# Fitting a nanobody around a tyrosine on a YgjP-like protein

A tyrosine sat at the centre of the binding site, on a loop between a helix and a strand, where it offered a ring for nonpolar contact and a hydroxyl for hydrogen bonding. It belonged to the target, a YgjP-like metallopeptidase domain-containing protein from Campylobacterales. The binder was a nanobody of 119 residues.

Target sequence: MRVEYGTETIEFKITRSKKAKNTYITVDRDNGVVVKAPEGVLDDEIASMVKSKAKWIVQKLEEVGSEVEHGEIVTGSRLFYLGKSYYVEIIRQNRKDIEVTFIHSKFKIYTPKHYNQIELNEAIDRFYKQKAEEKITKLVKKFSATMKLYPEYVGFRKSKTKWGSCSQRDRITFNPEVMKLSSSLIEYVVIHELAHIAYKNHSKEFWKLIKKYMSDYTEKEKQLRVFEKKV

Starting nanobody: QVQLVESGGGLVQAGGTLKLSCAASGSISSIDLMAWYRQAPGKQRELVASINILGDPDYADSVKGRFTISKDNAENTLYLRMNSLKPEDTAVYYCKALEWEGNRFPRYWGQGTQVTVSS

Predicted starting complex, target first:
């Protein structure tokens, strides 16, 4: 059964019980939206209740979906940073926001007493983005001068399929998760995207340019493929 | 945020010499790239010469050996010395600067100076 809420469509299942006194709406990852109702409640009444709670339902669906991005992160989890996997320690405190830090070869994540995995994944994403902005900006400035190739814009956007991209107008976008790669692979990604300022496809001329500034680029390509299987 | 003013253009006979100057409104020591471009009537603007923050010059094939780009960080000025001028060098010459600002390399242009080479 389904209801419309703005541009959203909410699909739900109805389970009736003689034992139920009230109508309950549950949202979880495995079952989606499930409504448990007394036997005497009409389908139209249930649809109205779902619509009245639609904002909460959409928010819950987003929460359970977002938790999958990094998996469940707890004390004892591991995250990649600069080519290595590091221990995660969750430290609960009296605070409002989640702070992700990397110190002494470990992730220390300071949380409120109550938080969810969506909030935690968002904080981890912000950490990678901040570190990428710091490191990639320095590398782009360095290699732009060395290669004599200057982008119009450098941005950061998470991607499931790419480490970076370069538009026809020389706008380069890096995936913040490049910070999971070793420093030498990060350099390779930067050089690769800068070379697209000169050659928009992977032509012979493109690879000749890459070889000029990174003579071992085939080894970097191989290392990148191996690392992509780990993440 | 960087203003650029070109000077030194004019009329010269073929085989002659000119020196173009580009005065910047501020320090040029941190500018990532400075360059000279030119545009002849009915043609696209083209790169003539550039010099980056490392001091590495680069030249278009048509001007190699005849033109020399340089900069003076103390005077905040970019130069183009043009020797053995040809009628084909007739154009408006533009100064350009690129300076990293946040997540962009904005391009700053001067208004240009006319160079006319007569036969």
């Amino acid at each position: 059964m389904r209801v419309e809420y703005g541009t959203e469509t909410i699909e739900f299942k109805i389970t009736r019980s003689k034992k139920a006194k009230n109508t309950y709406i549950t949202v979880d990852r495995d079952n989606g939206v499930v409504v448990k109702a007394p036997e005497g409640v009409l389908d139209d009444e249930i649809a109205s209740m779902v619509k009245s709670k639609a904002k909460w339902i959409v928010q819950k669906l987003e929460e359970v979906g977002s938790e999958v991005e990094h998996g469940e992160i707890v004390t004892g989890s591991r995250l990649f940073y600069l080519g290595k996997s590091y221990y995660v320690e969750i430290i609960r405190q009296n605070r409002k926001d989640i702070e992700v830090t990397f110190i002494h070869s470990k992730f220390k994540i300071y949380t409120p007493k109550h938080y969810n995995q969506i909030e935690l994944n968002e904080a981890i994403d912000r950490f990678y983005k901040q570190k990428a902005e710091e490191k990639i900006t320095k590398l782009v400035k360095k290699f732009s001068a060395t290669m004599k190739l200057y982008p119009e814009y450098v941005g950061f956007r998470k991607s499931k399929t790419k480490w970076g991209s370069c538009s026809q107008r020389d706008r380069i976008t890096f995936n913040p998760e490049v910070m999971k790669l070793s420093s030498s692979l990060i350099e390779y990604v930067v050089i690769h995207e800068l070379a697209h300022i000169a050659y928009k496809n992977h032509s012979k001329e493109f690879w000749k340019l890459i070889k000029k500034y990174m003579s071992d680029y085939t080894e970097k390509e191989k290392q990148l493929r191996v690392f992509e299987k780990k993440v | 945020q960087v203003q650029l003013v070109e000077s030194g253009g004019g009329l010269v006979q073929a085989g002659g010499t000119l020196k173009l100057s580009c005065a910047a409104s501020g320090s040029i020591s941190s500018i990532d790239l400075m360059a000279w471009y030119r545009q002849a009537p009915g043609k696209q603007r083209e790169l003539v010469a550039s010099i980056n923050i490392l001091g590495d010059p680069d030249y278009a094939d048509s001007v190699k050996g005849r033109f020399t780009i340089s900069k003076d960080n103390a005077e905040n000025t970019l130069y183009l010395r043009m020797n053995s001028l040809k009628p084909e060098d007739t154009a408006v010459y533009y100064c350009k600067a690129l300076e990293w600002e946040g997540n962009r390399f904005p391009r700053y242009w001067g208004q240009g100076t006319q160079v006319t080479v007569s036969s």

All structures and binding effects here were computed, and only experiments could confirm them. Residues are numbered sequentially along each chain, with no antibody numbering scheme.

At the start, the nanobody's CDR1 and CDR3 loops met that tyrosine, Y150. CDR2 rested against the target's helix at A145, and CDR3 also ran along the target's strand at Y153 and V154. A script chose the mutations, and each candidate was built from and compared with the working design, the best one so far.

## Candidate 1: L33→Y/R104→Q

The binder's L33, in CDR1, lay against target Y150. R104, in CDR3, rested on target Y153, close to the like charge of target R171.

The candidate ranked far worse and could not be placed reliably on the target. Any relief of charge repulsion was apparently outweighed, perhaps because a ring at position 33 crowded Y150, though the two effects could not be separated.

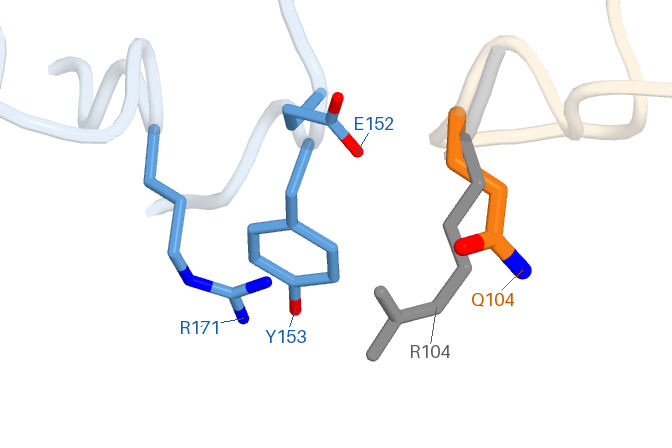
R104→Q beside target E152, Y153 and R171, with the old side chain in gray, the new one in orange and target residues in blue. Only one of the repeated predictions is pictured each time, with dashes for its possible hydrogen bonds; the text counts only contacts that most of the models share.

## Candidate 2: D32→G/L33→F

Both mutations fell in CDR1, where the backbone of D32 hydrogen-bonded to target Y150 and L33 touched the same tyrosine.

Together they were predicted to impair binding severely, and no dependable complex emerged. Glycine may have loosened the loop, or phenylalanine may have been too bulky for the leucine's space.

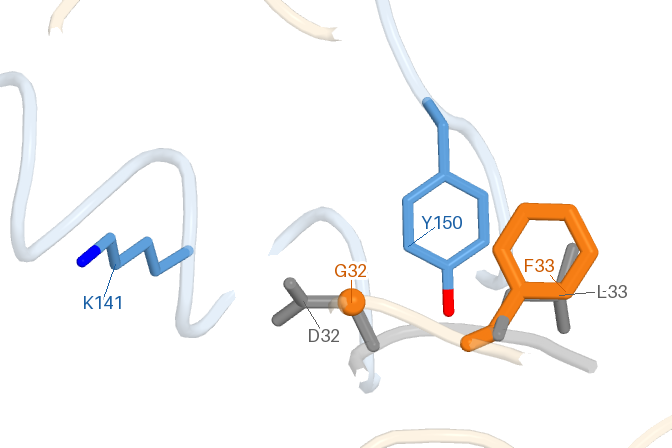
D32→G/L33→F with target K141 and Y150.

## Candidate 3: L33→Y/R107→N

Tyrosine again replaced the leucine beside target Y150. In CDR3, asparagine replaced R107, which had formed a salt bridge with target E152 and hydrogen bonds to the backbone of Y150 and P151.

This was a far poorer predicted binder, with no settled position on the target. Asparagine lacks arginine's reach and charge, but the ring at position 33 was also a suspect. The starting nanobody remained the working design.

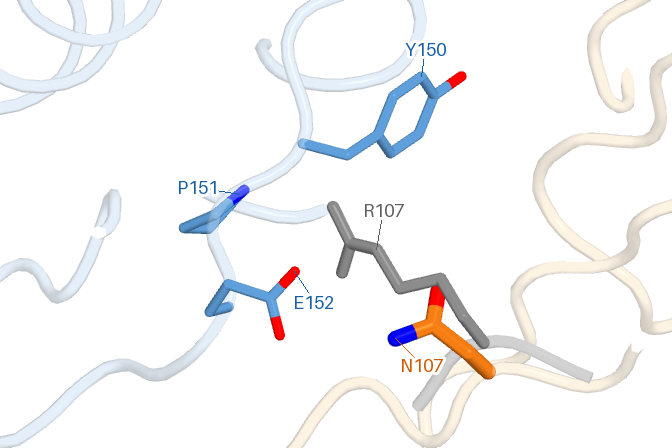
R107→N, laid onto the earlier design's pose, with target Y150, P151 and E152.

## Candidate 4: F105→Y

F105, in CDR3, nestled against target S144, Y150 and P151. The mutation added a hydroxyl to its ring.

The candidate came out ahead in the prediction and became the working design. Y105 stayed on Y150 and P151, left S144, and made a backbone-to-backbone hydrogen bond with target E152. Nearby, binder N103 lost its hydrogen bond to target Y153. Because the new bond involved the main chain, the benefit may have come from a shift in the loop more than from the hydroxyl itself.

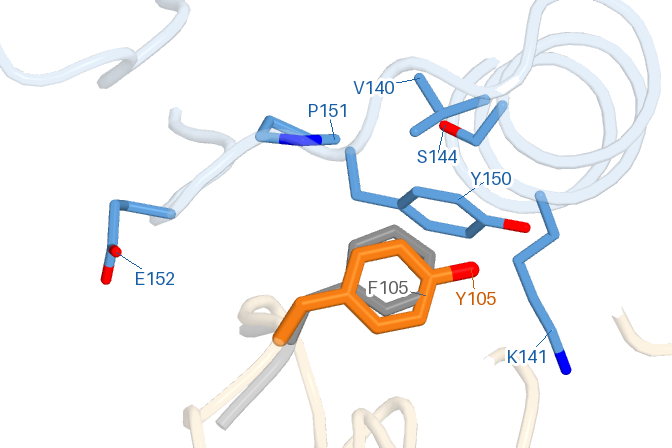
F105→Y among target S144, Y150, P151 and E152.

## Candidate 5: I53→K/W100→Y/R107→N

I53, in CDR2, only grazed target A145. In CDR3, W100 covered target T137, V140, K141 and V154, while R107 held the target's loop from Y150 to E152.

The combination ranked far worse, and its placement was uncertain. Shrinking a large ring while removing a salt-bridging arginine may have weakened two anchors at once. The lysine's part was unknown.

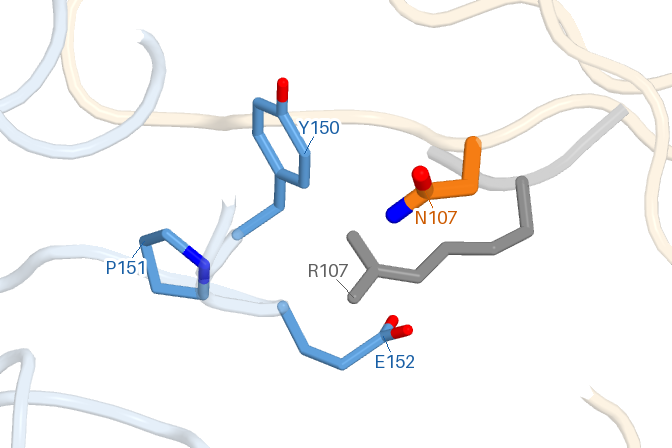
R107→N next to target Y150, P151 and E152.

## Candidate 6: D32→H

In the working design, the binder's D32 made only glancing contact with target K141 and Y150. Histidine put a larger, mostly neutral ring in its place.

This single mutation was predicted to impair binding greatly, leaving no credible bound arrangement. Such light contacts did not explain so large an effect. The aspartate may have helped shape CDR1, or its charge may have complemented K141.

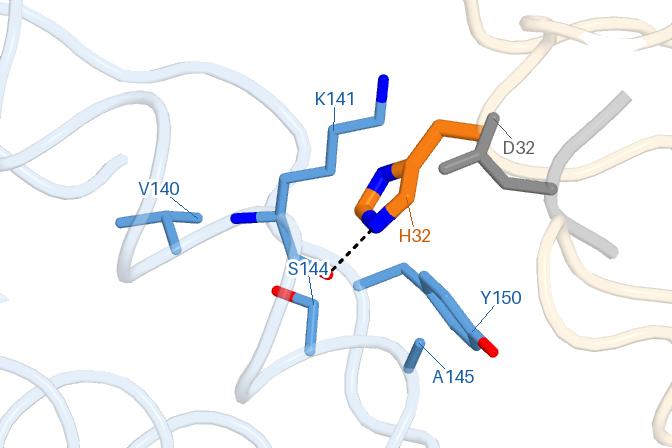
D32→H near target K141, S144, A145 and Y150.

## Candidate 7: P57→T/W100→F/R107→H

P57, in CDR2, brushed target K148. W100 spanned the target's helix and strand, and R107 paired with target E152.

The candidate fell far behind in the prediction, with no trustworthy complex to inspect. Histidine would be a poor stand-in for arginine in a salt bridge, and losing proline could have relaxed CDR2, but no single mutation could be blamed.

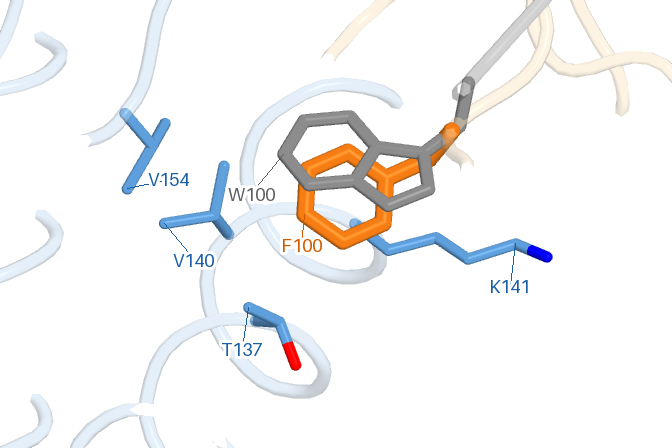
W100→F with target T137, V140, K141 and V154.

## Candidate 8: I53→D/R104→Y

The binder's I53 sat at the fringe of the interface by target A145, and R104 lay on target Y153 near R171.

The pair made a much poorer predicted binder whose docking was unresolved, so no contacts were available to explain it. As in candidate 1, removing the positive charge near R171 was not enough to produce a gain alongside another mutation.

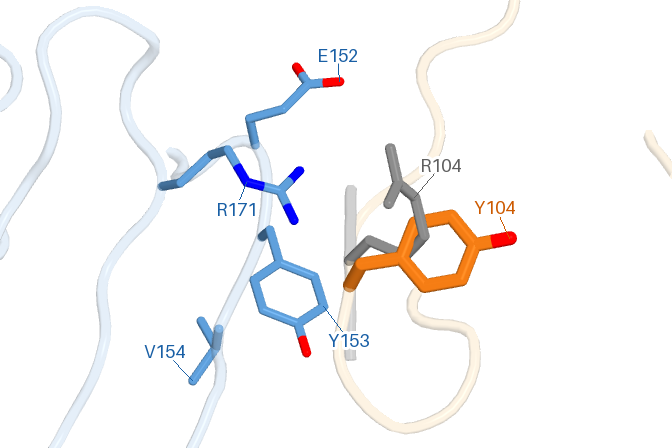
R104→Y beside target E152, Y153, V154 and R171.

## Candidate 9: D58→G/N103→R/R104→N

D58, in CDR2, lightly touched target K148. In CDR3, N103 and R104 both leaned on target Y153, and the backbone of N103 was hydrogen-bonded to that of target V154.

This candidate ranked far worse and found no convincing fit. Changing two neighbours may have disturbed the pairing with the strand, although the glycine could also have contributed. The working design still carried only F105→Y.

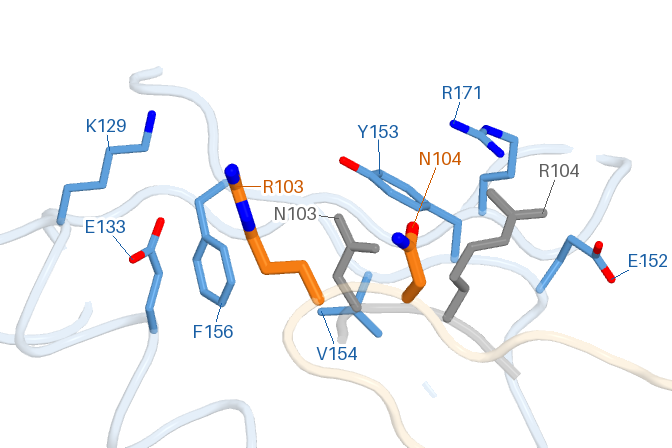
N103→R/R104→N with target residues including E133, Y153, V154, F156 and R171.

## Candidate 10: L33→D/L98→I/W100→F

L33 in CDR1 and L98 in CDR3 both pressed against target Y150, while W100 lay across target T137, V140, K141 and V154.

The set was predicted to improve binding, and all three mutations were carried forward. D33 and I98 kept contact with Y150, and the smaller F100 retained T137 and K141. Binder Y105 now reached target V140, and binder D32 gained a salt bridge with K141.

The smaller ring may have let its neighbours settle against the helix, though the credit belonged to the set. W100→F had also appeared in candidate 7, a reminder that a poor combination does not condemn each of its members.

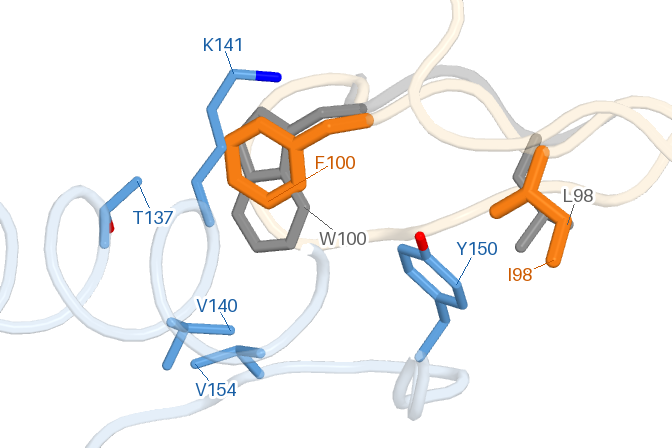
L98→I/W100→F among target T137, V140, K141, Y150 and V154.

## Candidate 11: N103→W

The binder's N103 touched target Y153 and paired with V154 through the backbone. Tryptophan introduced a much larger, mostly nonpolar side chain.

The candidate came out far behind in the prediction. Yet W103 kept both interactions and added contacts with target E133, T137 and F156, so the contacts alone did not explain the result. The ring may have strained the loop or shielded polar groups from water without offering them new partners.

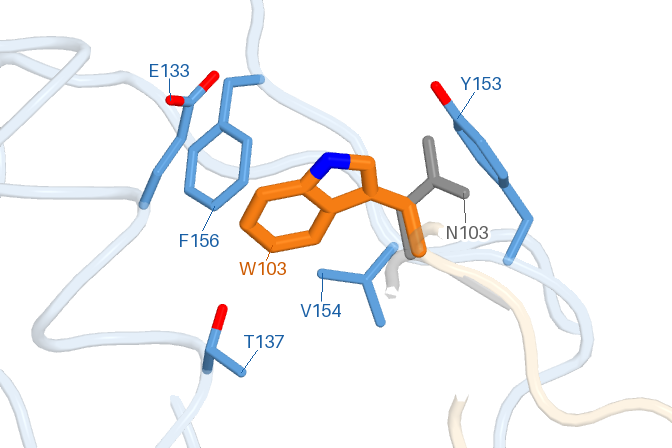
N103→W with target E133, T137, Y153, V154 and F156.

## Candidate 12: E99→R/Y105→V

In CDR3, E99 had no lasting contact with the target. Y105 lay against target V140, Y150 and P151 and shared a backbone hydrogen bond with E152.

The result was a far better predicted binder, which became the working design. R99 likewise found no steady partner. V105 kept the backbone bond and sat against P151 and E152. Binder F100 left target T137 and gained V140, S144 and Y150, while binder D32 lost its salt bridge with K141.

Valine may have made room for F100 to settle between the helix and the tyrosine. The charge reversal at position 99 could also have helped indirectly, and neither mutation was tested alone.

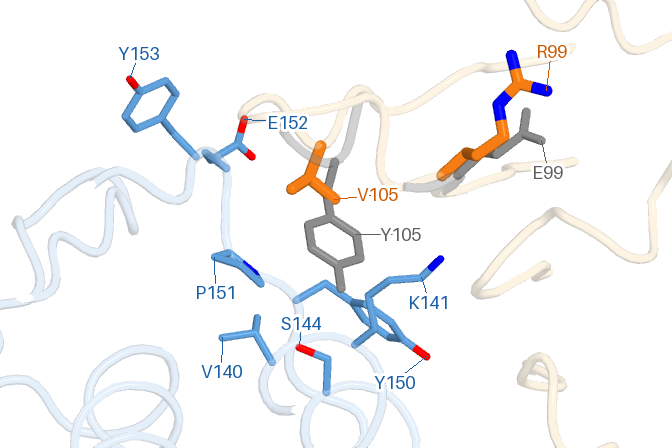
E99→R/Y105→V with target residues including V140, S144, Y150, P151 and E152.

## Candidate 13: I98→M

The binder's I98 rested on target Y150. Methionine exchanged its branched side chain for a longer, more flexible one.

The candidate ranked worse. M98 still touched Y150, but the working design's hydrogen bond from D33 to that tyrosine disappeared, as did the contacts of binder D56 and D58 with target K148. Binder R104 returned to target Y153, near the like charge of R171. These scattered changes suggested that side-chain shape at position 98 influenced how the whole nanobody sat.

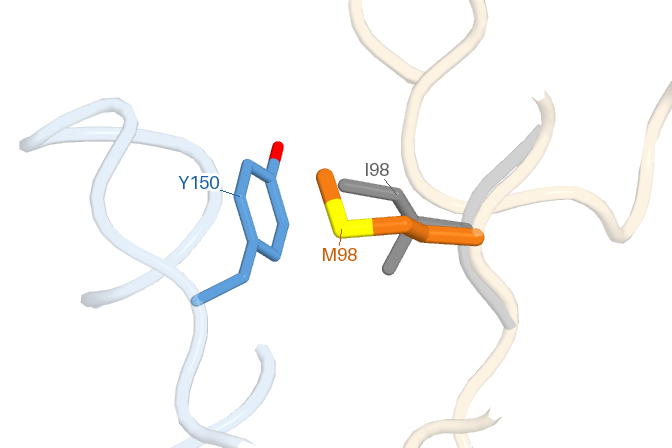
I98→M against target Y150.

## Candidate 14: R107→N

The binder's R107 lay along target Y150 and E152, hydrogen-bonded to the backbone of Y150 and P151, and formed a salt bridge with E152. This time it was replaced alone.

The mutation was predicted to impair binding and was not kept. N107 made no persistent contact with the target, probably because it was too short to reach the loop and had no charge to attract E152.

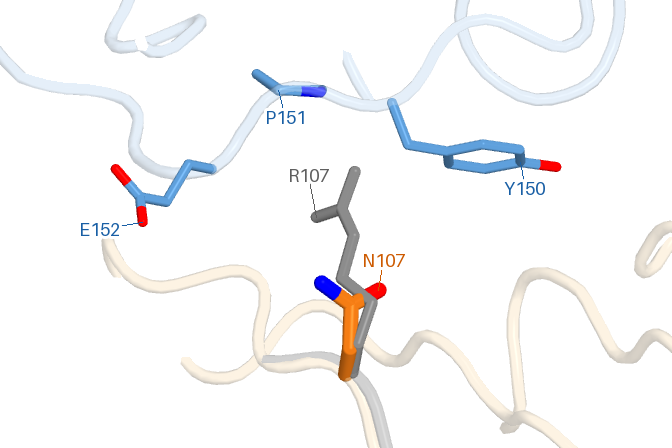
R107→N with target Y150, P151 and E152.

## Candidate 15: D58→V/N103→L/R107→K

The binder's D58 lay against target K148, and R107 gripped the target's Y150 loop. N103 touched target Y153 and now bonded to the V154 backbone through both its main chain and its side chain.

The candidate came out far behind in the prediction. V58 still met K148. L103 touched target Y153, V154 and F156 and kept the main-chain bond, but its side chain could not hydrogen-bond. K107 preserved the E152 salt bridge and the bond to P151 but let go of Y150. In CDR2, L54 lost target A145, and P57 lost a backbone hydrogen bond to K148. These losses probably added up, with no one mutation clearly responsible.

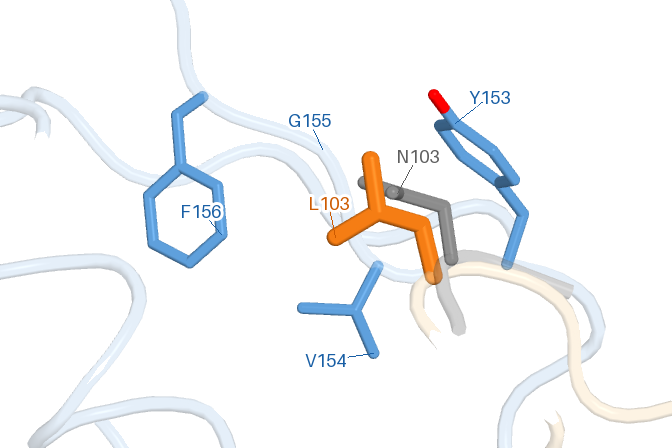
N103→L along target Y153, V154, G155 and F156.

## Candidate 16: D32→E/N52→Q

The backbone of binder D32 hydrogen-bonded to target Y150, and N52, in CDR2, bonded to the backbone of target A145. Each mutation lengthened a side chain by one carbon while keeping its functional group.

The pair ranked far worse. E32 only skimmed target K141 and Y150, while Q52 rested on A145 and bonded to K148 instead. Binder D33 lost its hydrogen bond to Y150, and the backbones of binder D56 and P57 lost theirs to K148. Hydrogen bonds depend on close geometry, so extra length at either position may have displaced the network.

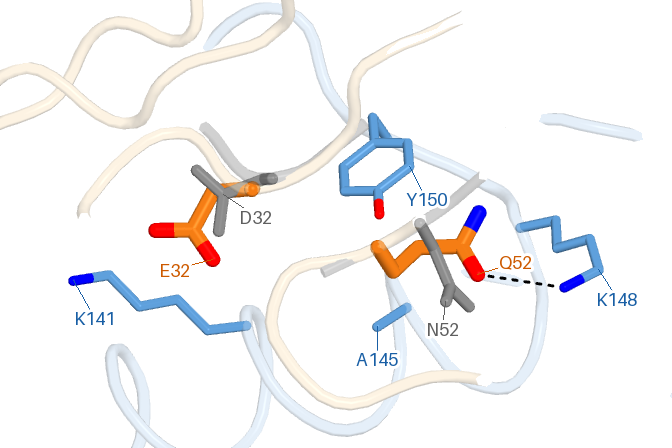
D32→E/N52→Q with target K141, A145, K148 and Y150.

## Candidate 17: D32→E/I98→T/F100→V

The binder's D32, I98 and F100 all met target Y150, and F100 also touched V140, K141, S144 and P151.

The mutations were predicted to impair binding sharply, and no reliable complex was obtained. Threonine and valine probably left too little nonpolar surface around the tyrosine, although D32→E may have contributed as well.

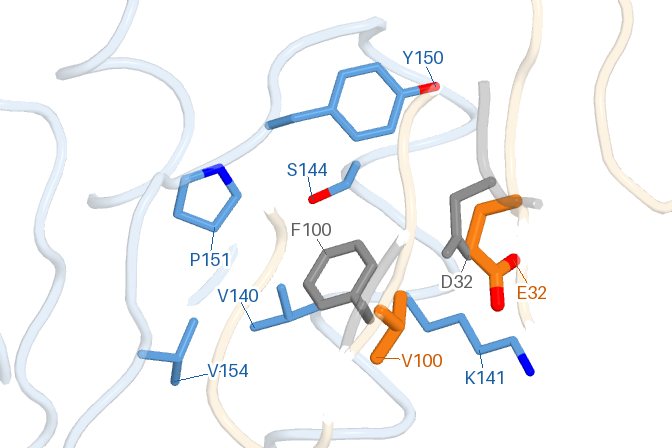
D32→E/F100→V among target residues including V140, K141, S144, Y150 and P151.

## The resulting design

Candidate 12 was the best overall, carrying L33→D/L98→I/E99→R/W100→F/F105→V relative to the start. It ranked far better than the starting nanobody, and its interface was predicted with confidence.

Final nanobody: QVQLVESGGGLVQAGGTLKLSCAASGSISSIDDMAWYRQAPGKQRELVASINILGDPDYADSVKGRFTISKDNAENTLYLRMNSLKPEDTAVYYCKAIRFEGNRVPRYWGQGTQVTVSS

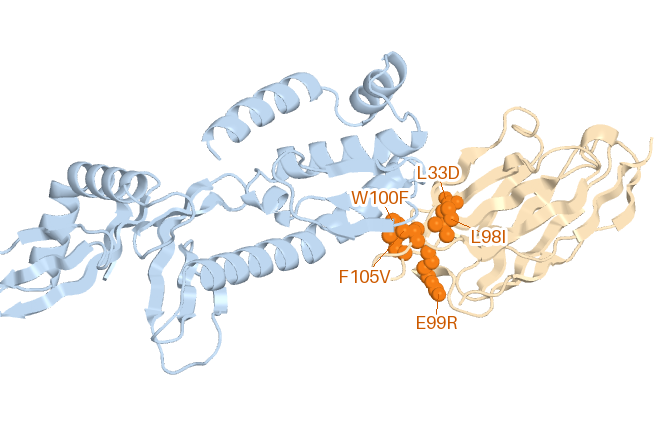
The whole final complex, with the target in pale blue, the binder in pale orange and the side chains that differ from the start as orange spheres.

## What this target wants from a binder

The predictions favored a close fit around target Y150. In the best design, this came from a small hydrogen-bonding aspartate at binder position 33, a branched isoleucine at 98, and a phenylalanine at 100 that bridged the tyrosine and the helix. A compact valine at 105, introduced together with R99, kept the backbone bond to target E152. Position 107 was best served by arginine, which reached both the charge of E152 and the backbone of the target's loop.

Around that core, the predictions favored short polar side chains on the binder: D32 near target Y150, N52 at the backbone of A145, and N103 at the backbone of V154. CDR2 added support through L54 on target A145 and residues 56 to 58 around target K148.

The clearest things to avoid, each tested alone, were histidine at 32, methionine at 98, tryptophan at 103 and asparagine at 107. Rings at 33, lengthened side chains at 32 and 52, and valine at 100 also fared poorly, though they were tested only in combinations. Added contact did not by itself make a better predicted binder, and the favored design paired a snug nonpolar core with hydrogen bonds to the target's backbone.